A binder must compensate for the water it strips from its target, which is difficult where greasy side chains lie among charged ones and exposed backbone. The site considered here, on a rhodanese domain-containing protein from Dothideomycetes, posed that problem for a nanobody. The effect of every substitution was inferred from a model's assessment of the predicted interface, so structures and outcomes alike were computed rather than measured.

Target sequence: MPQLSSRSTLPQSRCPSAQTTSPASITREALLRVLKYEDAPAKTHLLIDVRRTDHEGGTIHSSLNLPAQTFYHSRSTLARLCSAAKVAVVVFYCGSSRGRGPRCACWFADYLADHDIDGTQSVVLEGGVKGWVRAGREYIEFMEGFEGGKWEEQEEGGVVKGN

Starting nanobody: QVQLVESGGGSVQAGGSLRLSCVASGDTLSLFNMGWFRQAPGKEREGVAALNLILGTTYYADSVKGRFTVSLDNAKNTVYLQMNSLKPEDTALYYCAATNKLIGFILRVDEVNYWGQGTQVTVSA

Structure prediction before any mutation:
């Protein structure tokens, strides 16, 4: 995947804003509760990590990685899969959930509303994966592929990746 | 193991108000949705209102929108149903319901994991 410096074509001023301007959100504490205590044969939650790959330092359990740059065109497929699998909540996140995470959550929420899909809610994880990792061991235990060194490099550099 | 105990039912005249309470006890950290259903004589049990305990979102049946409000007192593990502008058509046995899995916006009977005993609401003309 290209790095941030090769950010490809985002929609210009002609791309309409999402109709939903402030997506519903879930706190890391609430999401942790779901990950710990939901006891169902099939999970009713799905996380979408919209970061680019390679430098993420790990993903939260139950994540698919769908980079924000290409997510918009995947809305219909994701909605169809969620309906078939009875996914009740889709949680979007990026590094800090201040940019692409909320945007993708809004795009998906608009799609669900436009198609009268009421079985699935679209939300954003407050604080993103950065906030998740900073919250400590209890949260890190619900990650796949965690690499502590990657997060230490980010903290020392002061640069937030994957927004 | 979760127990749900309703209270607050009773008789009122049309236009009146009642507040139902549902106290949850037991393994309450595993509860993700709570709500209210009702069943009038000769009719099927129908959803009235629901609250997502994780996201805080609410749902209301069209017949009660604007008149009924569902709310949570998290410290007491208690969900309330405030019923205003009651009509004779609201007469029913009201059940508290809860799930141990997330649901979308609408809570359906076949998704409920725990039921209360029911509390009678009677609205006279």
């Amino acid at each position: 995947m290209p790095q941030l410096s090769s950010r490809s074509t985002l929609p210009q001023s002609r791309c309409p804003s999402a109709q939903t301007t402030s997506p519903a959100s879930i706190t890391r504490e609430a999401l942790l509760r779901v990950l710990k205590y939901e006891d169902a044969p099939a999970k009713t939650h799905l996380l979408i990590d919209v970061r680019r790959t390679d430098h993420e330092g790990g993903t939260i359990h139950s994540s698919l990685n769908l980079p924000a740059q290409t997510f918009y065109h995947s809305r219909s497929t994701l909605a169809r899969l969620c309906s078939a699998a009875k996914v009740a909540v889709v949680v979007f996140y990026c590094g800090s959930s201040r940019g692409r995470g909320p945007r993708c959550a809004c795009w998906f929420a608009d799609y669900l509303a436009d198609h009268d899909i009421d079985g699935t809610q679209s939300v954003v994880l407050e604080g993103g994966v950065k906030g998740w990792v900073r919250a400590g061991r209890e949260y890190i235990e619900f990650m796949e592929g965690f690499e502590g060194g990657k997060w230490e490099e980010q903290e020392e550099g002061g640069v937030v990746k994957g927004n | 193991q979760v127990q749900l105990v309703e209270s607050g039912g009773g008789s009122v005249q049309a236009g009146g108000s009642l507040r139902l309470s549902c106290v949850a006890s037991g393994d309450t950290l595993s509860l993700f949705n709570m709500g209210w259903f009702r069943q009038a004589p000769g009719k099927e049990r129908e959803g009235v209102a629901a609250l997502n305990l994780i996201l805080g979102t609410t749902y209301y049946a069209d017949s009660v929108k604007g008149r009924f409000t569902v709310s949570l007192d998290n410290a007491k593990n208690t969900v309330y149903l405030q019923m205003n502008s009651l009509k004779p058509e609201d007469t029913a046995l009201y059940y508290c319901a809860a799930t141990n899995k997330l649901i979308g916006f609408i809570l359906r009977v076949d998704e409920v994991n725990y039921w209360g005993q029911g509390t009678q609401v009677t609205v006279s003309a």

Residues were numbered sequentially along each chain, without an antibody numbering scheme. In the starting model, the backbones of T28, L29 and L31 in CDR1 hydrogen-bonded to target R33, while L29 and F32 lay against target Y37. In CDR2, I54 and L55 covered a largely nonpolar patch that included target I26, A30, V34 and V89. From CDR3, L102 reached target V34 and V89, and F105 and I106 rested on target D118. This design served as the first lead.

The variant T28A, F32Y, I106V ranked far worse than the starting design. Beforehand, the T28 backbone had bonded to target R33, F32 had packed against target Y37 and E38, and I106 had touched target D118. The model could not place the variant reliably, so there were no new contacts to show which substitution was responsible.

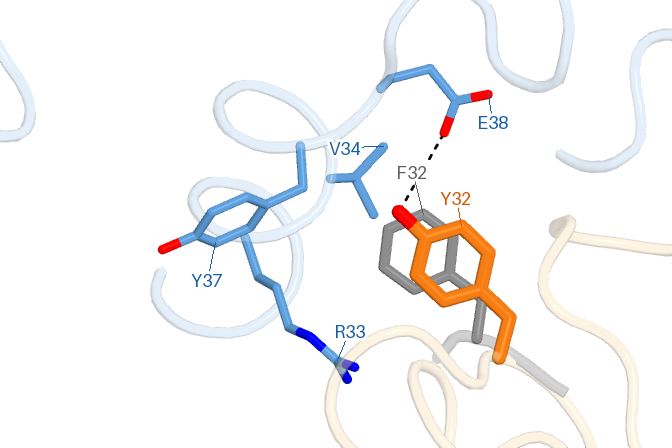
F32Y is shown with the old side chain in gray, the new one in orange, and target R33, V34, Y37 and E38 in blue. Dashes in these pictures mark polar contacts in a single prediction; a bond that most other predictions lack is treated as absent in the text.

Combining S30N, L31F and F32Y was strongly disfavored by the calculation. S30 had only grazed target Y37, and L31 had engaged target R33 through its backbone. Again no dependable complex emerged. Suspicion fell on the hydroxyl added at position 32, which both variants shared, but F32Y was never tested alone.

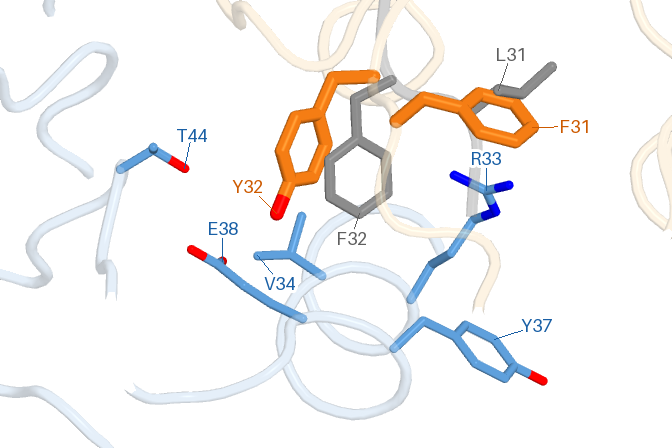
F32Y and L31F are shown beside target R33, V34, Y37, E38 and T44.

With F32A alone, the nanobody was predicted to bind much more weakly. Alanine removed the ring that had rested on target Y37 and E38, and the model no longer settled on a binding mode. The interface therefore appeared to need more nonpolar surface at this position than a methyl group could supply.

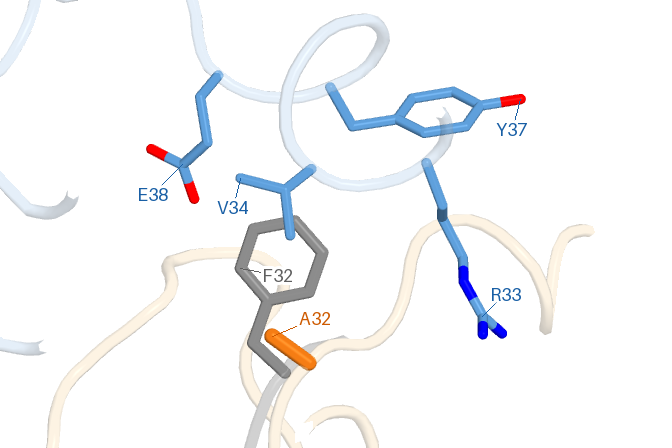
F32A is shown facing target R33, V34, Y37 and E38.

The pair L55S and L102F made binding far less likely, by the model. L55 had covered target I26, V89, Q121 and V123, and L102 had fitted against target V34 and V89. Serine plausibly offered too little hydrocarbon, or phenylalanine too much bulk, but the variant had no trustworthy placement and the two effects could not be separated.

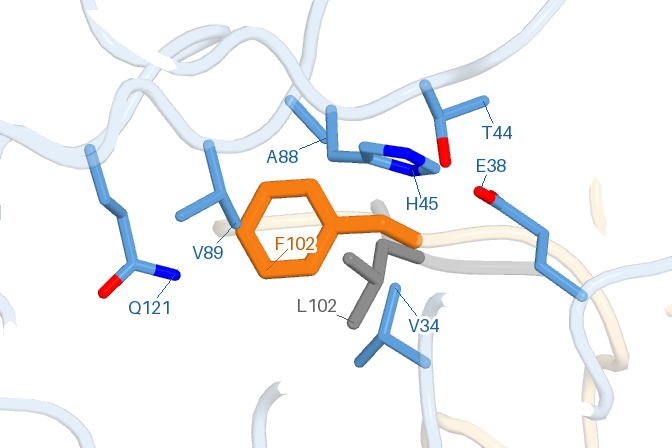
L102F, with the variant laid onto the earlier design's pose, is shown near target V34, T44, A88 and V89.

T28G, L31D and I54V together also ranked far below the starting design. Positions 28 and 31 had bonded to target R33 through the backbone, and I54 had packed against target I26, A30, R33 and V34. Glycine could have loosened the loop, aspartate added a charge that is costly to bury, and valine shortened a packing side chain. The predicted complex was too uncertain to distinguish these explanations.

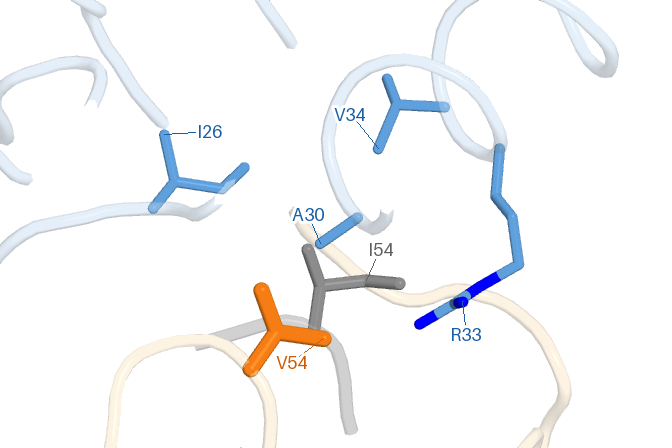
I54V is shown among target I26, A30, R33 and V34.

The variant L31I, F105R, V109A ranked better and became the current lead. I31 kept the backbone hydrogen bond to target R33, and position 109 had no stable target contact before or after. F105 had packed against target D118 and Q121 and made a backbone bond with D118, whereas R105 lay against target G119. Binder I54 also lost contact with target I26. Arginine may have suited a loop bearing an aspartate, but no salt bridge was seen, and the contacts did not explain the gain.

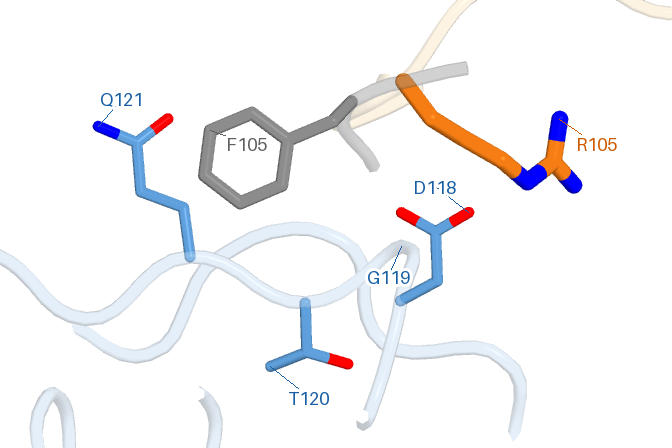
F105R is shown alongside target D118, G119, T120 and Q121.

Adding L29Q, L102V and I103V to this lead weakened the predicted binding. Q29 gained a hydrogen bond to target Y37 and kept its backbone bond to target R33, but stopped packing against that arginine. V102 retained target V34 and A88 while losing V89, and position 103 still only brushed target A88. Nearby contacts shifted as well. The new hydrogen bond apparently did not make up for the altered packing.

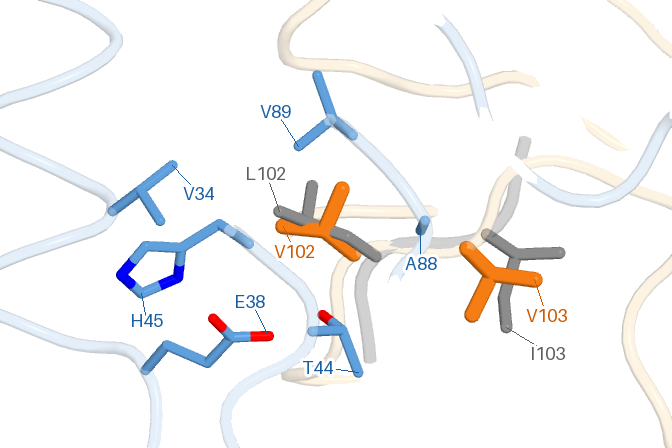
L102V and I103V are shown near target V34, T44, A88 and V89.

The single substitution G104A was favored by the calculation and was carried forward. Glycine had scarcely reached target A88 and G119, whereas alanine packed against both. The methyl group probably filled a small gap, and it may also have restricted the flexibility of CDR3.

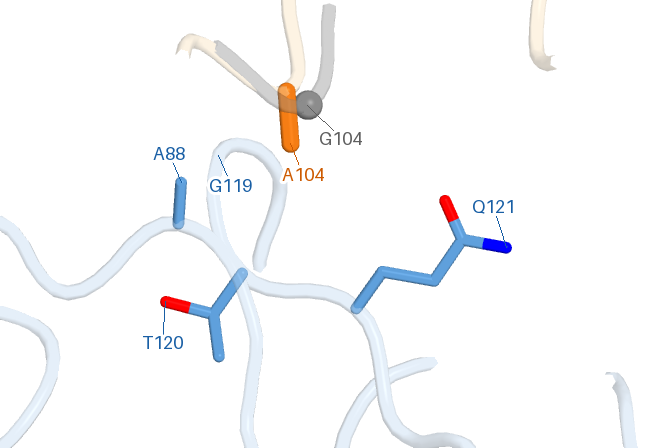
G104A is shown beside target A88, G119, T120 and Q121.

At the same position, A104Y ranked far worse than the current lead. Tyrosine kept contact with target A88, left G119 and extended over V89 and Q121. Binder L55 lost those same two partners and met target I26 instead. The ring thus seemed to compete for a surface that CDR2 already occupied, showing how one residue can gain contacts at the expense of the whole interface.

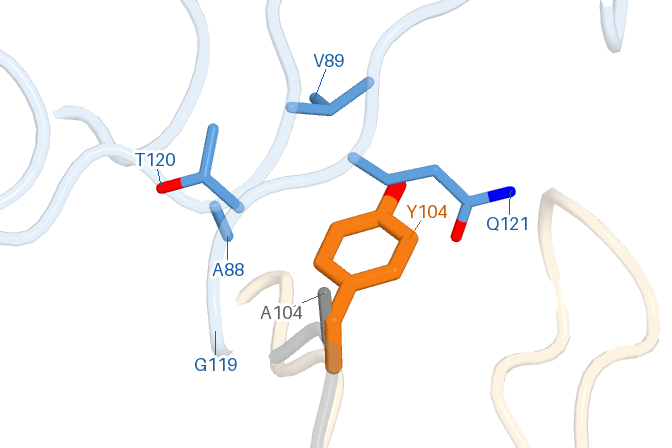
A104Y is shown with target A88, V89, G119 and Q121.

A variant carrying T57A and Y59F was less likely to bind, by the model. Each substitution removed a hydroxyl from a residue in marginal contact with target Q121. A57 remained marginal, and F59 had no persistent contact. Weak polar interactions or support for CDR2 may have been lost, although such faint contacts gave little explanation.

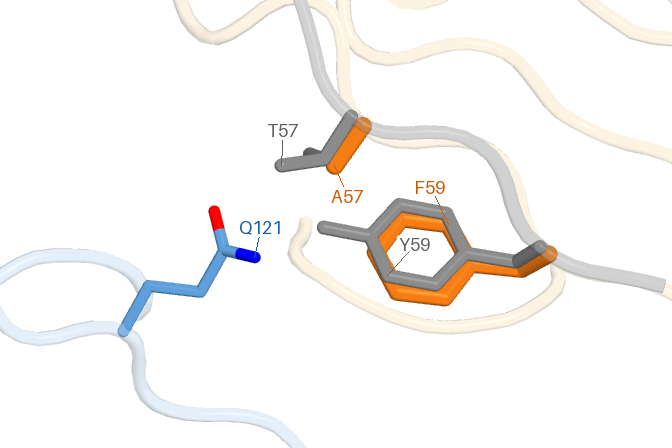
T57A and Y59F are shown near target Q121.

S30G with L55I left the ranking essentially unchanged, and the current lead was retained. Position 30 still skimmed target Y37, while I55 preserved the packing on target V89 and Q121 and added I26. Exchanging leucine for its isomer appeared to be tolerated, but the extra contact brought no evident advantage in this combination.

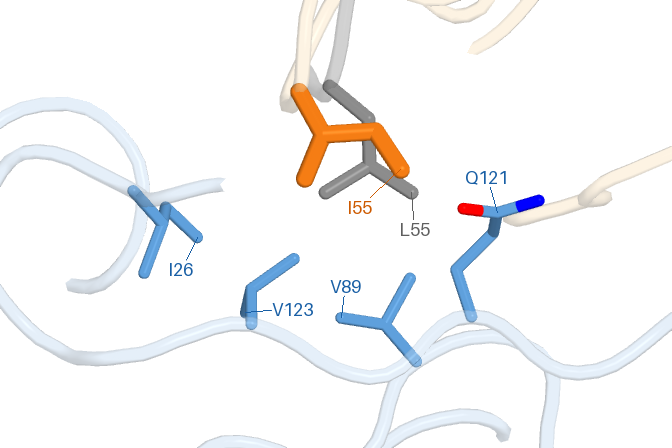
L55I is shown against target I26, V89, Q121 and V123.

The variant F32M, N100T was predicted to bind more tightly and replaced the current lead. Methionine kept the contacts that phenylalanine had made with target V34, Y37 and E38, so an aromatic ring was not required. N100 had made no lasting contact, whereas T100 packed against target D39 and hydrogen-bonded to its backbone, in part through its own main chain.

The neighboring residues adjusted too. Binder K101 came to rest on target A40 and T44, and L102 gained a backbone hydrogen bond to target E38, although L102 lost target V34 and A104 lost target G119. Closer pairing of CDR3 with the target loop, which would satisfy polar groups withdrawn from water, was a plausible source of the improvement, but neither substitution was tested separately.

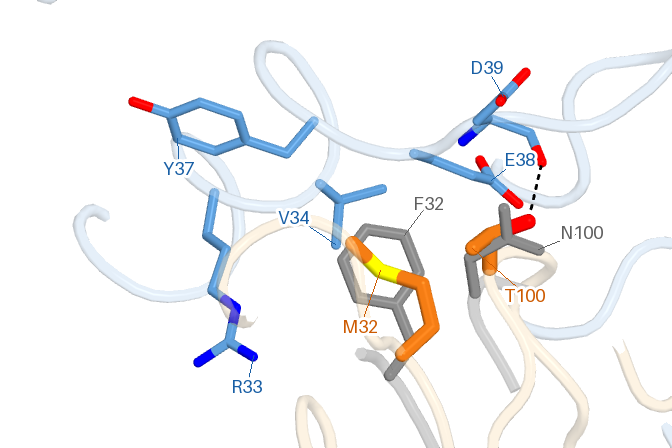
F32M and N100T are shown beside target V34, Y37, E38 and D39.

Against this lead, M32R, Y59N and L102M were heavily disfavored. M32 had packed against target V34, Y37 and E38, and L102 against target A88 and V89, while Y59 had hardly touched target Q121. Placing a charge beside target V34 may have been costly even with E38 nearby, but the model found no convincing arrangement in which to check this.

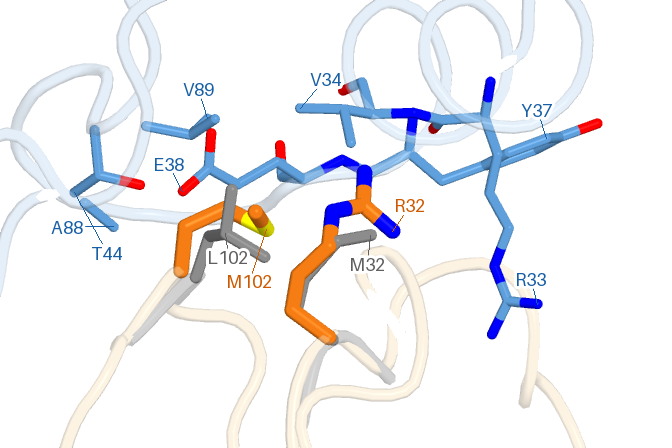
L102M and M32R, with the variant laid onto the earlier design's pose, are shown near target V34, Y37, E38, A88 and V89.

Predicted binding fell sharply with L29I and L102P. L29 had packed against target R33 and Y37, and L102 had combined its packing with a backbone hydrogen bond to target E38. Proline lacks an amide hydrogen and constrains the main chain, which made it the likelier culprit. The variant could not be positioned with confidence, however, and a contribution from L29I remained possible.

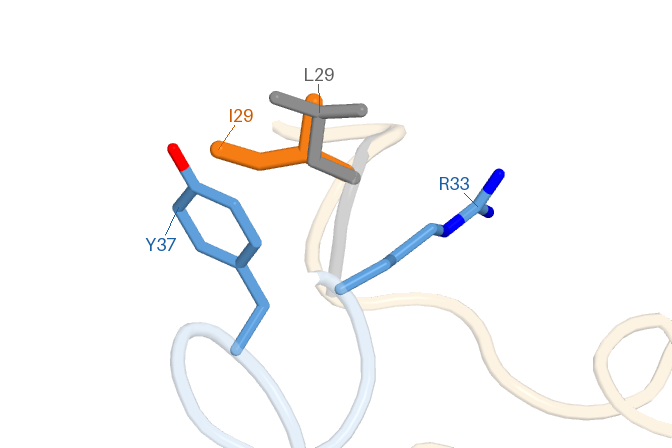
L29I, with the variant laid onto the earlier design's pose, is shown beside target R33 and Y37.

The combination S30K, M32I, A104L ranked much worse than the current lead. K30, like serine, only grazed target Y37. I32 retained target E38 but lost V34 and Y37, and L104 made only glancing contacts where alanine had packed against target A88. Binder L55 again lost target V89 and Q121, as it had with A104Y. Both shorter reach at position 32 and crowding at position 104 were plausible causes.

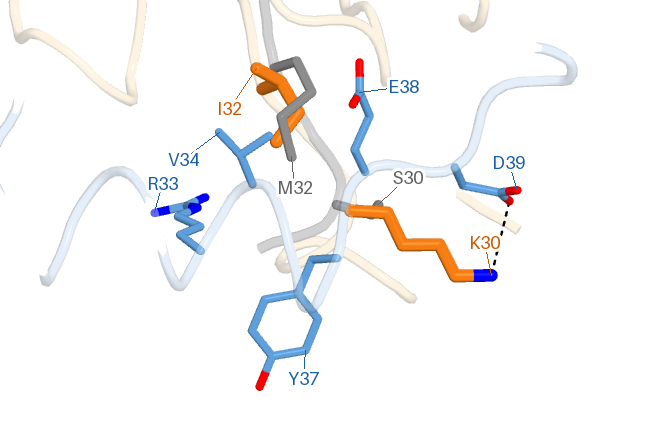
M32I and S30K are shown with target R33, V34, Y37 and E38.

A104V ranked about level with the current lead, so alanine was kept. Valine extended the packing from target A88 to G119, T120 and Q121. Among other shifts, binder L55 lost target Q121, L102 lost target A88, and R105 lost target G119. Gains and losses seemed to cancel, and valine, unlike tyrosine, left L55 in contact with target V89.

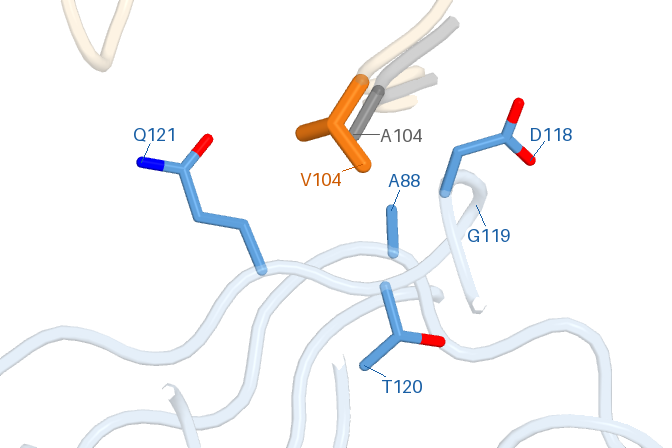
A104V is shown beside target A88, G119, T120 and Q121.

L29F made no appreciable difference to predicted binding and was not adopted. Phenylalanine preserved the backbone hydrogen bond to target R33 and the packing against target Y37, while giving up the packing against R33. Either nonpolar side chain apparently provided what this position needed.

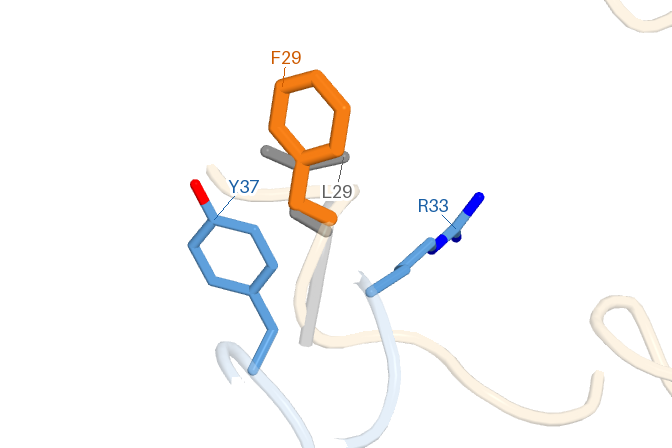
L29F is shown next to target R33 and Y37.

With I31T, Y59F and I103T, the model judged binding far less likely. The nanobody adopted a different orientation, in which the backbone at position 31 bonded to target Q121 instead of R33. Position 59 moved from the edge of target Q121 onto R33, and position 103 from target A88 toward T27 and A30. Replacing two isoleucines with polar residues may have destabilized the earlier arrangement, but contacts in a different orientation could not establish the cause.

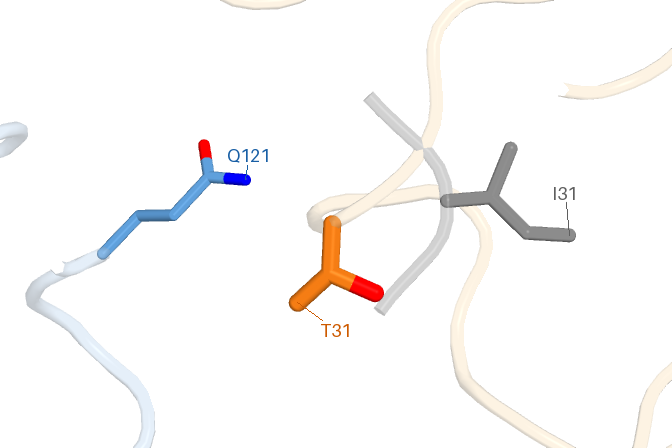
I31T, with the old binder laid onto the new pose, is shown near target Q121.

The best design overall carried L31I, F32M, N100T, G104A, F105R and V109A. It ranked far better than the starting nanobody, and its interface was predicted with confidence.

Final nanobody: QVQLVESGGGSVQAGGSLRLSCVASGDTLSIMNMGWFRQAPGKEREGVAALNLILGTTYYADSVKGRFTVSLDNAKNTVYLQMNSLKPEDTALYYCAATTKLIARILRADEVNYWGQGTQVTVSA

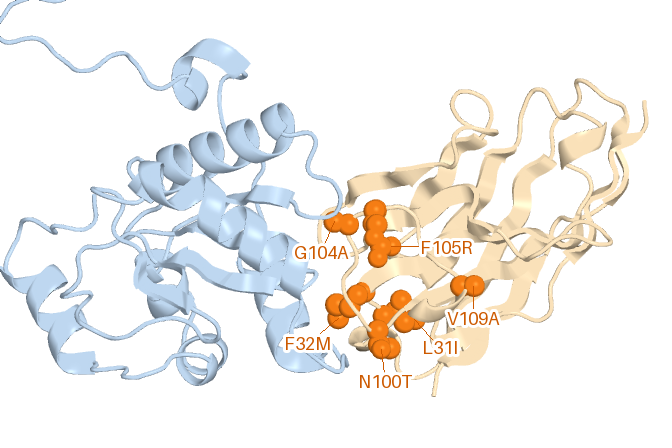
The whole final complex is shown with the target in pale blue, the binder in pale orange, and the side chains that differ from the start as orange spheres.

Taken together, the predictions favored a binder that held target R33 through the backbone at positions 28, 29 and 31, and covered target Y37 with leucine or phenylalanine at 29 and methionine or phenylalanine at 32. The leading designs kept aliphatic side chains at 54, 55 and 102 over the patch around target V34 and V89. In CDR3, the preferred arrangement paired T100 with the backbone of target D39, set alanine or valine at 104 against target A88, and laid R105 on target G119, although T100 and R105 were each introduced alongside other substitutions.

The calculation most clearly disfavored alanine at 32 and tyrosine at 104. Less certainly, because the evidence came from combined substitutions, it argued against tyrosine, arginine or isoleucine at 32, leucine at 104, polar residues at 31 or 55, and replacing L102. The predictions thus favored side chains sized to cover the nonpolar surface without displacing their neighbors, with backbone hydrogen bonds securing its polar edge.